Q: What chemical problem does this site on Immunity protein 50, from Actinomycetes, pose for a nanobody?

A: The surface mixes acidic side chains with aromatic ones. Carboxylates are costly to take out of water without a charged or hydrogen-bonding partner, while rings need a close fit, so a binder has to accommodate both together.

Q: The target sequence is: MTKNYPEFPDLTDVYLEDSYVLGISETPGTVVFSLDLVLTPGHPRYQTPPPDEQYCYAKAELVFAEVTGVRWPRRSDLTFTDATGEVDLGNIDTMVYRNDHYELTGDWGEVHIYTTQPPRLTFG

The starting nanobody, numbered sequentially along its chain, is: DVQLVESGGGLVQPGGSLRLSCAASGFIDSLKSMGWFRQAPGKEREFIGSINLISGSTFYAVSEKGRFTISRDNSKNTLYLQMNSLRPEDTAVYYCAAKLRRRRGGFDYWGQGTLVTVSS

In silico complex, binder last:
């Protein structure tokens, strides 16, 4: 069974492709993406962006719990810096669920996260 | 460098439809996304929506949901904005914009705009 990320309840009203990954952490049973997350207008936390911005961003963590395995078919140490000196790892270009794992890709690489739990967002 | 040229603007009656085009040229391999903005007389420039050039995924601003559709051709050199059920409030200069790959922030390149006038 394959699910695209908007099919998950916590991710229905976000836009990962232009969200920025600020960090990726792995601890036993857990993988966390720290994000500057783009909210779409349907999201309960959505606010009209300032005049100089296109998107509503919120600091959030994308959490994968009860993880039984993590594979990195490829991984990159590249970082990116904006004009203000803020650093990120790039975007989440794709995210799909395939039977028993999530596959996520971006400039930081490709990770396969094995769990049956749905992804969760926490806001900071 | 990237050049963006909009076309397809003009006069249309309320309820009508119009399709805008944006031709991109130059270092287009460096682009991550493209989008549409508009600016009505005396108002702030308003984001309409964007398309990710890697995945093809689209984003739409609240005010335009359901009436406007963003798409691109197979070459990914041309961005389209299909506008349906046009209203006088849609009268504006419409701008195409493009965002560099691997750059945090807003849009880096802008077209000169194309005027859309909705009136009877």
């Amino acid at each position: 069974m394959t699910k695209n990320y908007p099919e998950f309840p916590d991710l229905t009203d976000v836009y990962l492709e232009d969200s920025y990954v600020l960090g990726i952490s792995e601890t036993p049973g857990t993988v966390v993406f720290s994000l500057d997350l783009v909210l779409t207008p349907g999201h309960p936390r959505y606010q009209t962006p300032p005049p100089d911005e296109q998107y509503c961003y919120a600091k959030a963590e994308l959490v994968f719990a009860e993880v039984t395995g993590v594979r990195w078919p490829r991984r990159s140490d590249l970082t990116f810096t904006d004009a203000t000196g803020e650093v990120d790892l790039g975007n989440i270009d794709t995210m799909v669920y395939r039977n028993d794992h999530y596959e996520l890709t971006g400039d930081w690489g490709e990770v396969h996260i094995y769990t049956t739990q749905p992804p969760r967002l926490t806001f900071g | 460098d990237v050049q963006l040229v909009e076309s397809g603007g003009g006069l249309v009656q309320p309820g009508g439809s119009l399709r805008l085009s944006c031709a991109a040229s130059g270092f287009i391999d460096s682009l991550k996304s493209m989008g549409w903005f508009r600016q009505a007389p005396g108002k702030e420039r308003e984001f309409i929506g964007s398309i990710n050039l890697i995945s093809g995924s689209t984003f739409y601003a609240v005010s335009e949901k359901g009436r406007f559709t963003i798409s691109r051709d197979n070459s990914k050199n041309t961005l389209y904005l299909q506008m349906n059920s046009l209203r006088p409030e849609d009268t504006a200069v419409y701008y195409c914009a493009a965002k560099l790959r691997r750059r945090r922030g807003g849009f880096d390149y802008w077209g000169q705009g194309t005027l859309v006038t909705v009136s009877s």

How do they meet?

A: All structures and outcomes here are computed predictions, not measurements. The binder's CDR2 lies against target Tyr15 and Glu17, CDR1 reaches Asn91 and Asp93, and CDR3 meets Tyr20, Asp36 and Phe80. Framework Phe47 rests on target Gln54 and Tyr55. Each trial changes the reference, the best binder so far, and is compared with it.

Q: What happens with Thr58Arg/Arg104Lys?

A: The design ranks lower. In CDR3, Arg104 lies against target Tyr20 and Asp82 and forms salt bridges with Asp36 and Glu86; lysine keeps only the Asp36 bridge. Position 58 in CDR2 grazes target Tyr15 either way. Arginine's broader charged group may suit this acidic cluster, but the two changes are not separated.

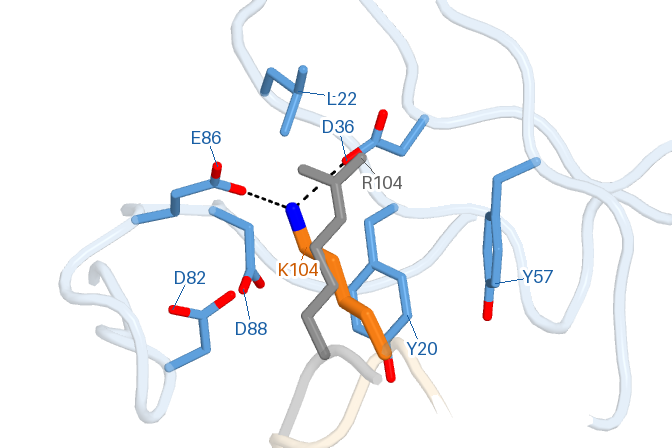
Arg104Lys near target Tyr20, Asp36 and Glu86, with the old side chain gray, the new one orange and target residues blue. Throughout, dashed lines are the polar contacts of just the one model drawn; the text follows the consensus of the predictions, so the two can differ.

Q: And Met34Leu?

A: The ranking is essentially unchanged, so the reference stays. Neither side chain at this CDR1 position makes lasting contact with the target, although binder Phe47 loses its packing against target Tyr55.

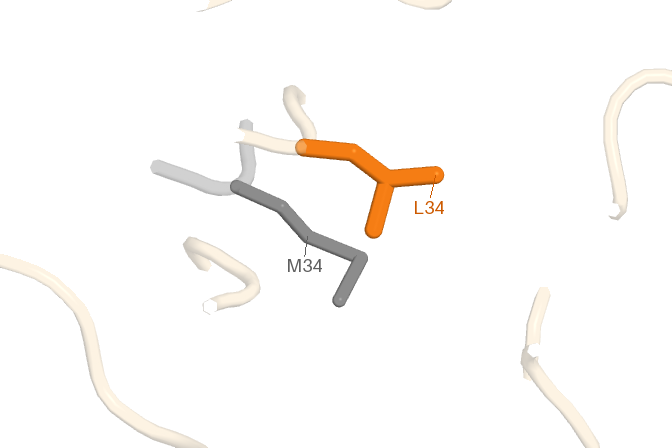
Met34Leu, with no target residue near enough to draw.

Q: What does Ser57Tyr do?

A: It underperforms badly in silico. Ser57 in CDR2 nestles against target Tyr15 and Glu17, with a backbone hydrogen bond to the former and a hydrogen bond to the latter. With tyrosine, the binder cannot be placed reliably, so a poor fit of the rigid ring is only a guess.

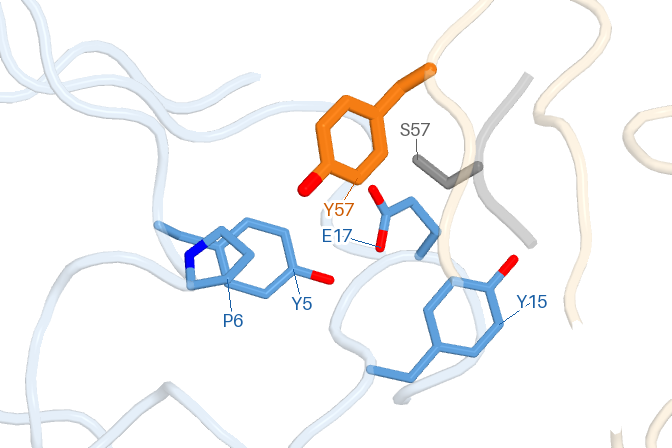
Ser57Tyr beside target Tyr5, Pro6, Tyr15 and Glu17.

Q: How does Ser55Lys/Phe107Thr fare?

A: The modelled interface deteriorates. Lys55 in CDR2 gains packing against target Asp93, but binder Asn52 and Ser57 lose contact with target Glu17. In CDR3, threonine only brushes target Gln54, where the phenylalanine ring packs. New framework contacts with target Asp52 and Glu53 apparently do not compensate.

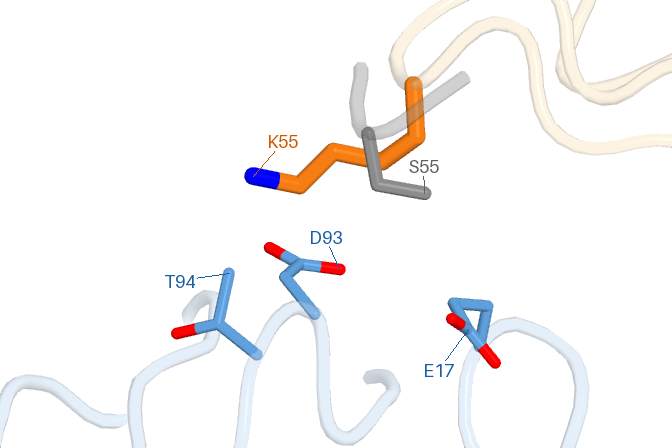
Ser55Lys with target Glu17, Asp93 and Thr94.

Q: What about Ser33Tyr/Phe107Thr?

A: This pair ranks far lower and yields no dependable bound structure. Ser33 in CDR1 sits just within reach of target Asp18. A ring there might crowd the interface while the ring against target Gln54 is removed, but neither effect is isolated.

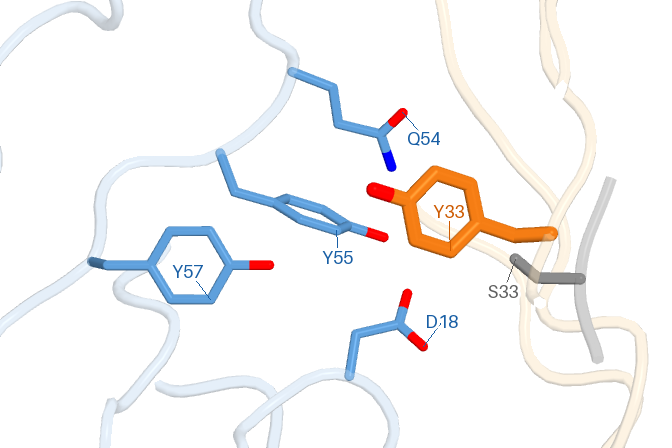
Ser33Tyr near target Asp18, Gln54 and Tyr55.

Q: What comes of Arg104Lys/Gly105Glu/Phe107Tyr, all in CDR3?

A: It ranks about level and is not kept. Lys104 retains the bridge to target Asp36, loses Glu86, and adds backbone hydrogen bonds to target Tyr20 and Tyr57. Tyr107 preserves ring packing on target Gln54 and adds a hydrogen bond, while Glu105 brings negative charge near target Glu53. Gains and costs may cancel.

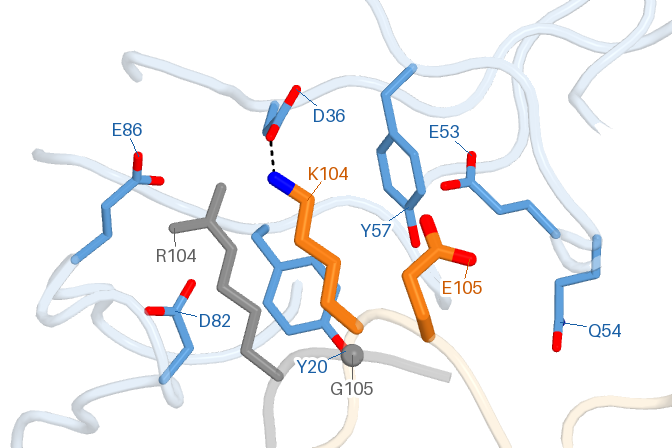
Arg104Lys/Gly105Glu among target Tyr20, Asp36, Glu53 and Tyr57.

Q: And Thr58Tyr/Phe107His?

A: These changes are expected to hurt greatly. One enlarges a residue at the fringe of target Tyr15, and the other puts a smaller, more polar ring where phenylalanine meets target Gln54. The predicted complex is too uncertain to show which matters.

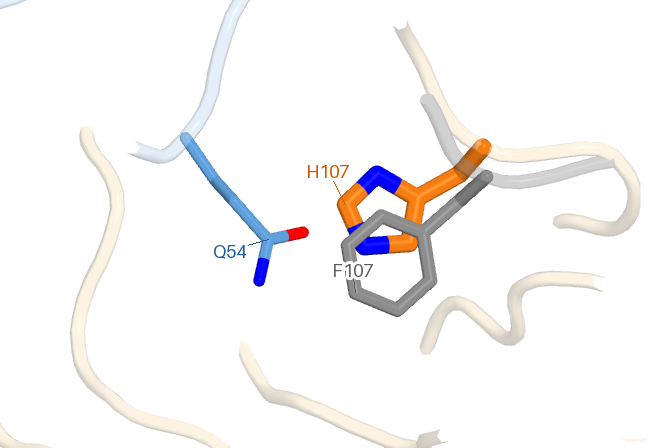
Phe107His beside target Gln54.

Q: How does Ser33Arg/Thr58Tyr/Arg102Trp compare?

A: It ranks far below the reference. Binder Ser33 and Thr58 only skim target Asp18 and Tyr15, and Arg102 in CDR3 leans on target Phe80. All the replacements are bulky, but without a trustworthy placement there are no new contacts to explain the result.

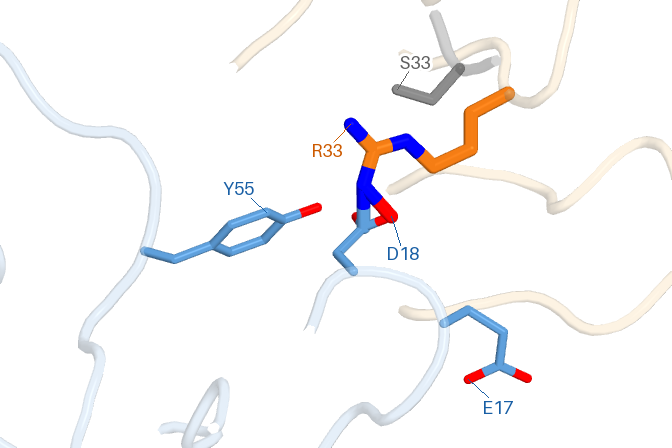
Ser33Arg near target Glu17, Asp18 and Tyr55.

Q: What happens with Lys32Arg/Ser57Arg/Arg102His?

A: The modelled interface improves, and this becomes the reference. Arg32 in CDR1 keeps lysine's contacts with target Asn91 and Asp93, adding a salt bridge to Asp18 and a hydrogen bond to the Glu17 backbone. Arg57 keeps the backbone bond to target Tyr15, pairs with Glu17 and extends over Tyr5 and Pro6. His102 still lies on target Phe80. A flexible cation may suit position 57 where tyrosine does not, though the credit belongs to the whole set.

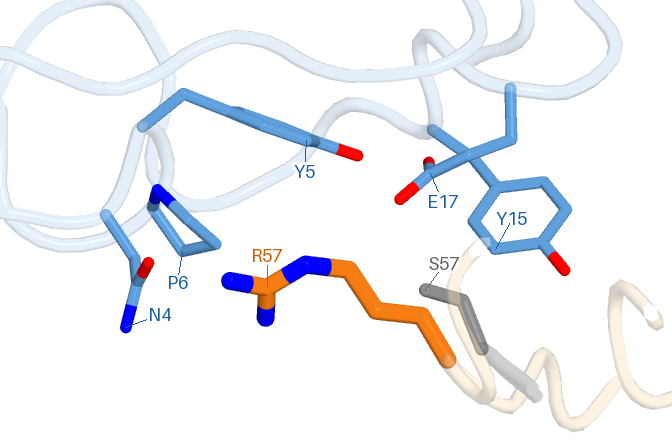
Ser57Arg with target Tyr5, Pro6, Tyr15 and Glu17.

Q: What does Lys99Arg do?

A: It outperforms the reference in silico and is carried forward. This CDR3 arginine makes only glancing contact with target Tyr20, as lysine does, and now with Gln54 and Tyr55 too. Elsewhere, framework Phe37 gains packing on target Gln54, and binder His102 on target Asp107, so the benefit may be indirect.

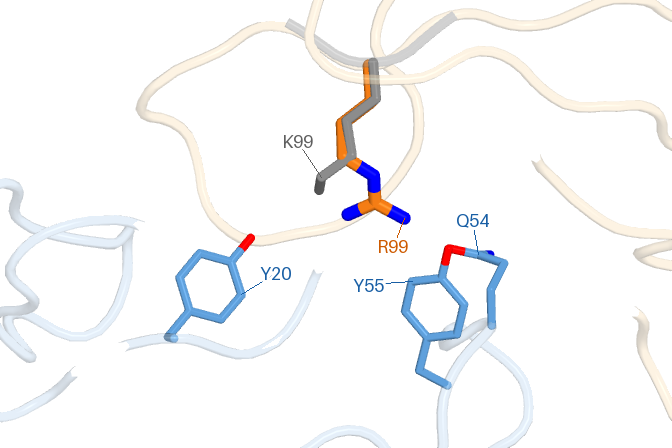
Lys99Arg near target Tyr20, Gln54 and Tyr55.

Q: And Thr58His/Arg99Gly?

A: The modelled interface deteriorates sharply. Both positions lose their light contacts with the target, and the binder sits differently. Glycine removes a charged side chain and may loosen CDR3, though the histidine could also contribute.

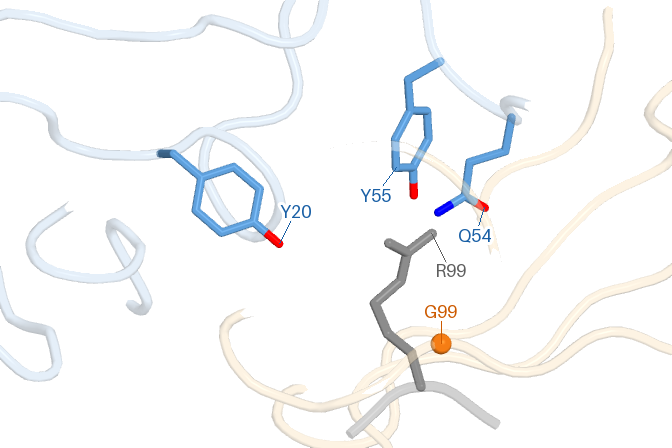
Arg99Gly with target Tyr20, Gln54 and Tyr55.

Q: How does Ser55Lys/Arg104Leu/Gly106Gln fare?

A: It underperforms by a wide margin, with no credible bound arrangement. In the reference, binder Ser55 hydrogen-bonds to target Glu17, Arg104 bridges to target Asp36, Asp82 and Glu86, and Gly106 in CDR3 skirts target Gln54. Leucine cannot pair with acids, a plausible cost that this trial does not isolate.

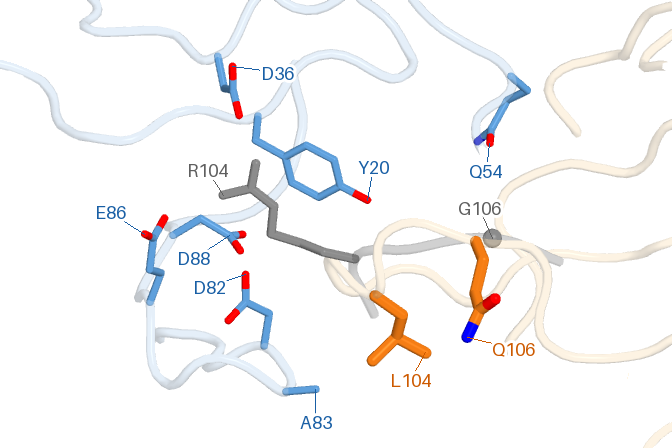
Arg104Leu/Gly106Gln among target Tyr20, Asp36, Gln54, Asp82 and Glu86.

Q: What about Arg32Lys/Ser33Lys?

A: The pair ranks much lower. Lys32 still reaches target Asn91 and Asp93 and adds Asp107, while binder Lys33 and Arg99 both form salt bridges with target Asp18. Against that, binder Phe47 and His102 lose packing on target Tyr55 and Asp107, and Arg104 nears the like charge of target Lys59. These contacts do not readily explain so large a drop.

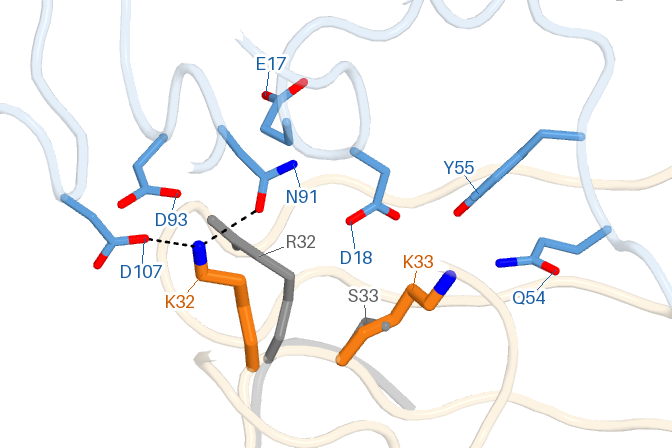
Arg32Lys/Ser33Lys near target Asp18, Asn91, Asp93 and Asp107.

Q: What comes of Thr58Pro/Leu100Arg?

A: The changes are expected to help, and both join the reference. Proline, like threonine, hardly meets target Tyr15, and position 100 in CDR3 has no persistent target contact before or after. The contacts therefore leave the gain unexplained. Proline might steady CDR2, or arginine might add long-range attraction to the acidic surface.

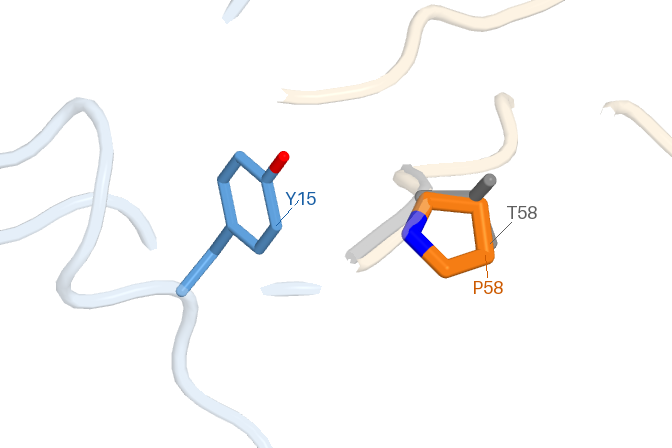
Thr58Pro beside target Tyr15.

Q: And Arg32Thr/Arg103Glu?

A: In silico, it underperforms severely. Threonine gives up Arg32's salt bridge to target Asp18 and its hydrogen bond and packing with Asn91. Position 103 in CDR3 still grazes target Tyr20, but its reversed charge may be unwelcome near so many acids. New bridges from binder Arg99 and Arg101 to target Asp18 and Asp93 do not rescue the design.

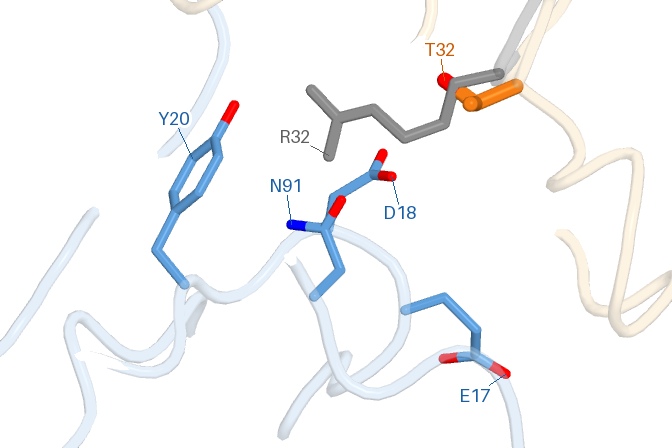
Arg32Thr with target Glu17, Asp18, Tyr20 and Asn91.

Q: What does Arg99Gln do?

A: The design ranks far lower. In this reference Arg99 hydrogen-bonds to target Gln54, which glutamine scarcely reaches. Binder Phe37, Phe47 and Arg57 also lose packing on target Gln54, Tyr55 and Pro6, respectively. Since lysine also ranks below arginine, the guanidinium group's reach and shape probably matter beyond its charge.

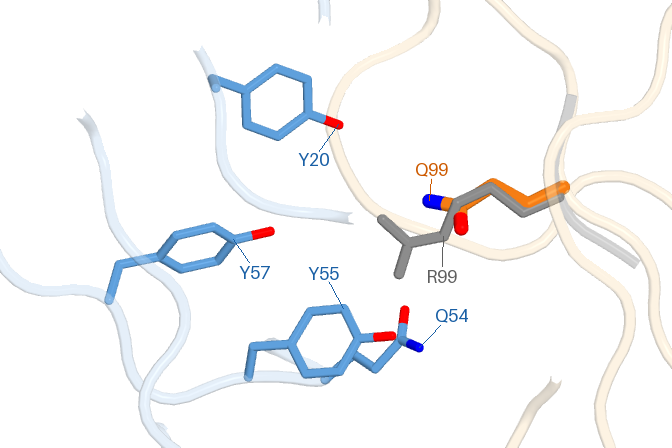
Arg99Gln near target Tyr20, Gln54, Tyr55 and Tyr57.

Q: How does Phe107Gly compare?

A: It is expected to hurt a great deal. Packing against target Gln54 vanishes and the binder shifts. Its Arg57 and Phe59 lose packing on target Glu17 and Val38, and His102 loses a hydrogen bond to target Asp107. The ring seems to help seat the whole interface.

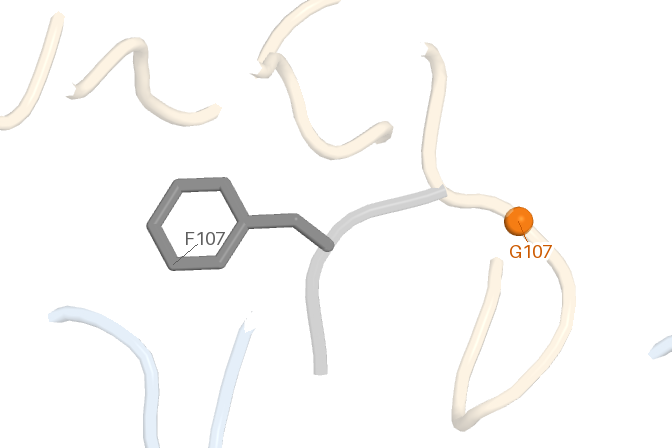
Phe107Gly, with no target residue close enough to show.

Q: Which design is best overall?

A: The one carrying Lys32Arg/Ser57Arg/Thr58Pro/Lys99Arg/Leu100Arg/Arg102His. It ranks far higher than the start, with a confidently predicted interface. Its sequence is: DVQLVESGGGLVQPGGSLRLSCAASGFIDSLRSMGWFRQAPGKEREFIGSINLISGRPFYAVSEKGRFTISRDNSKNTLYLQMNSLRPEDTAVYYCAARRRHRRGGFDYWGQGTLVTVSS

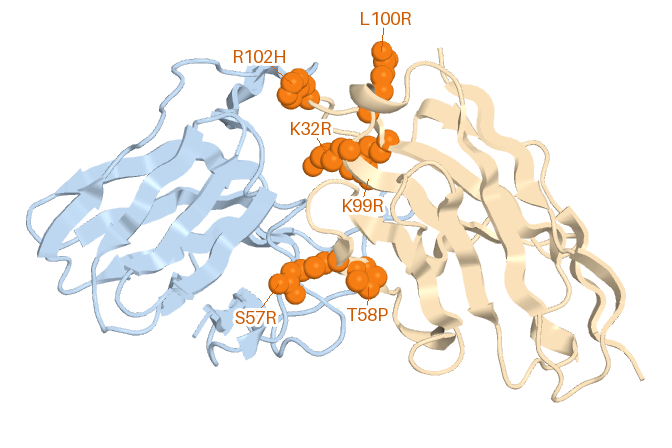
The final complex, with the target pale blue, the binder pale orange and side chains that differ from the start as orange spheres.

Q: What does this target want from a binder?

A: The predictions favor long, positive side chains facing its acids: binder Arg32 at target Asp18 and Asn91, Arg57 at Glu17, and Arg104 at Asp36, where lysine is tolerated in one combination. They also favor aromatic packing, with binder Phe37, Phe47 and Phe107 around target Gln54, and Phe59 across target Tyr15, Val38 and Tyr55. Single changes give the clearest support to Arg99 and a ring at 107, both beside target Gln54. Arg32, Arg57, Pro58, Arg100 and His102 are favored only as parts of combinations.

The predictions disfavor tyrosine at binder position 57, shortening 99 and stripping the ring from 107. Less directly, they argue against enlarging Ser33, lysine at 55 and removing the charge at 32 or 104. Extra salt bridges alone do not ensure a higher rank; the favored designs add positive charge while preserving the aromatic packing.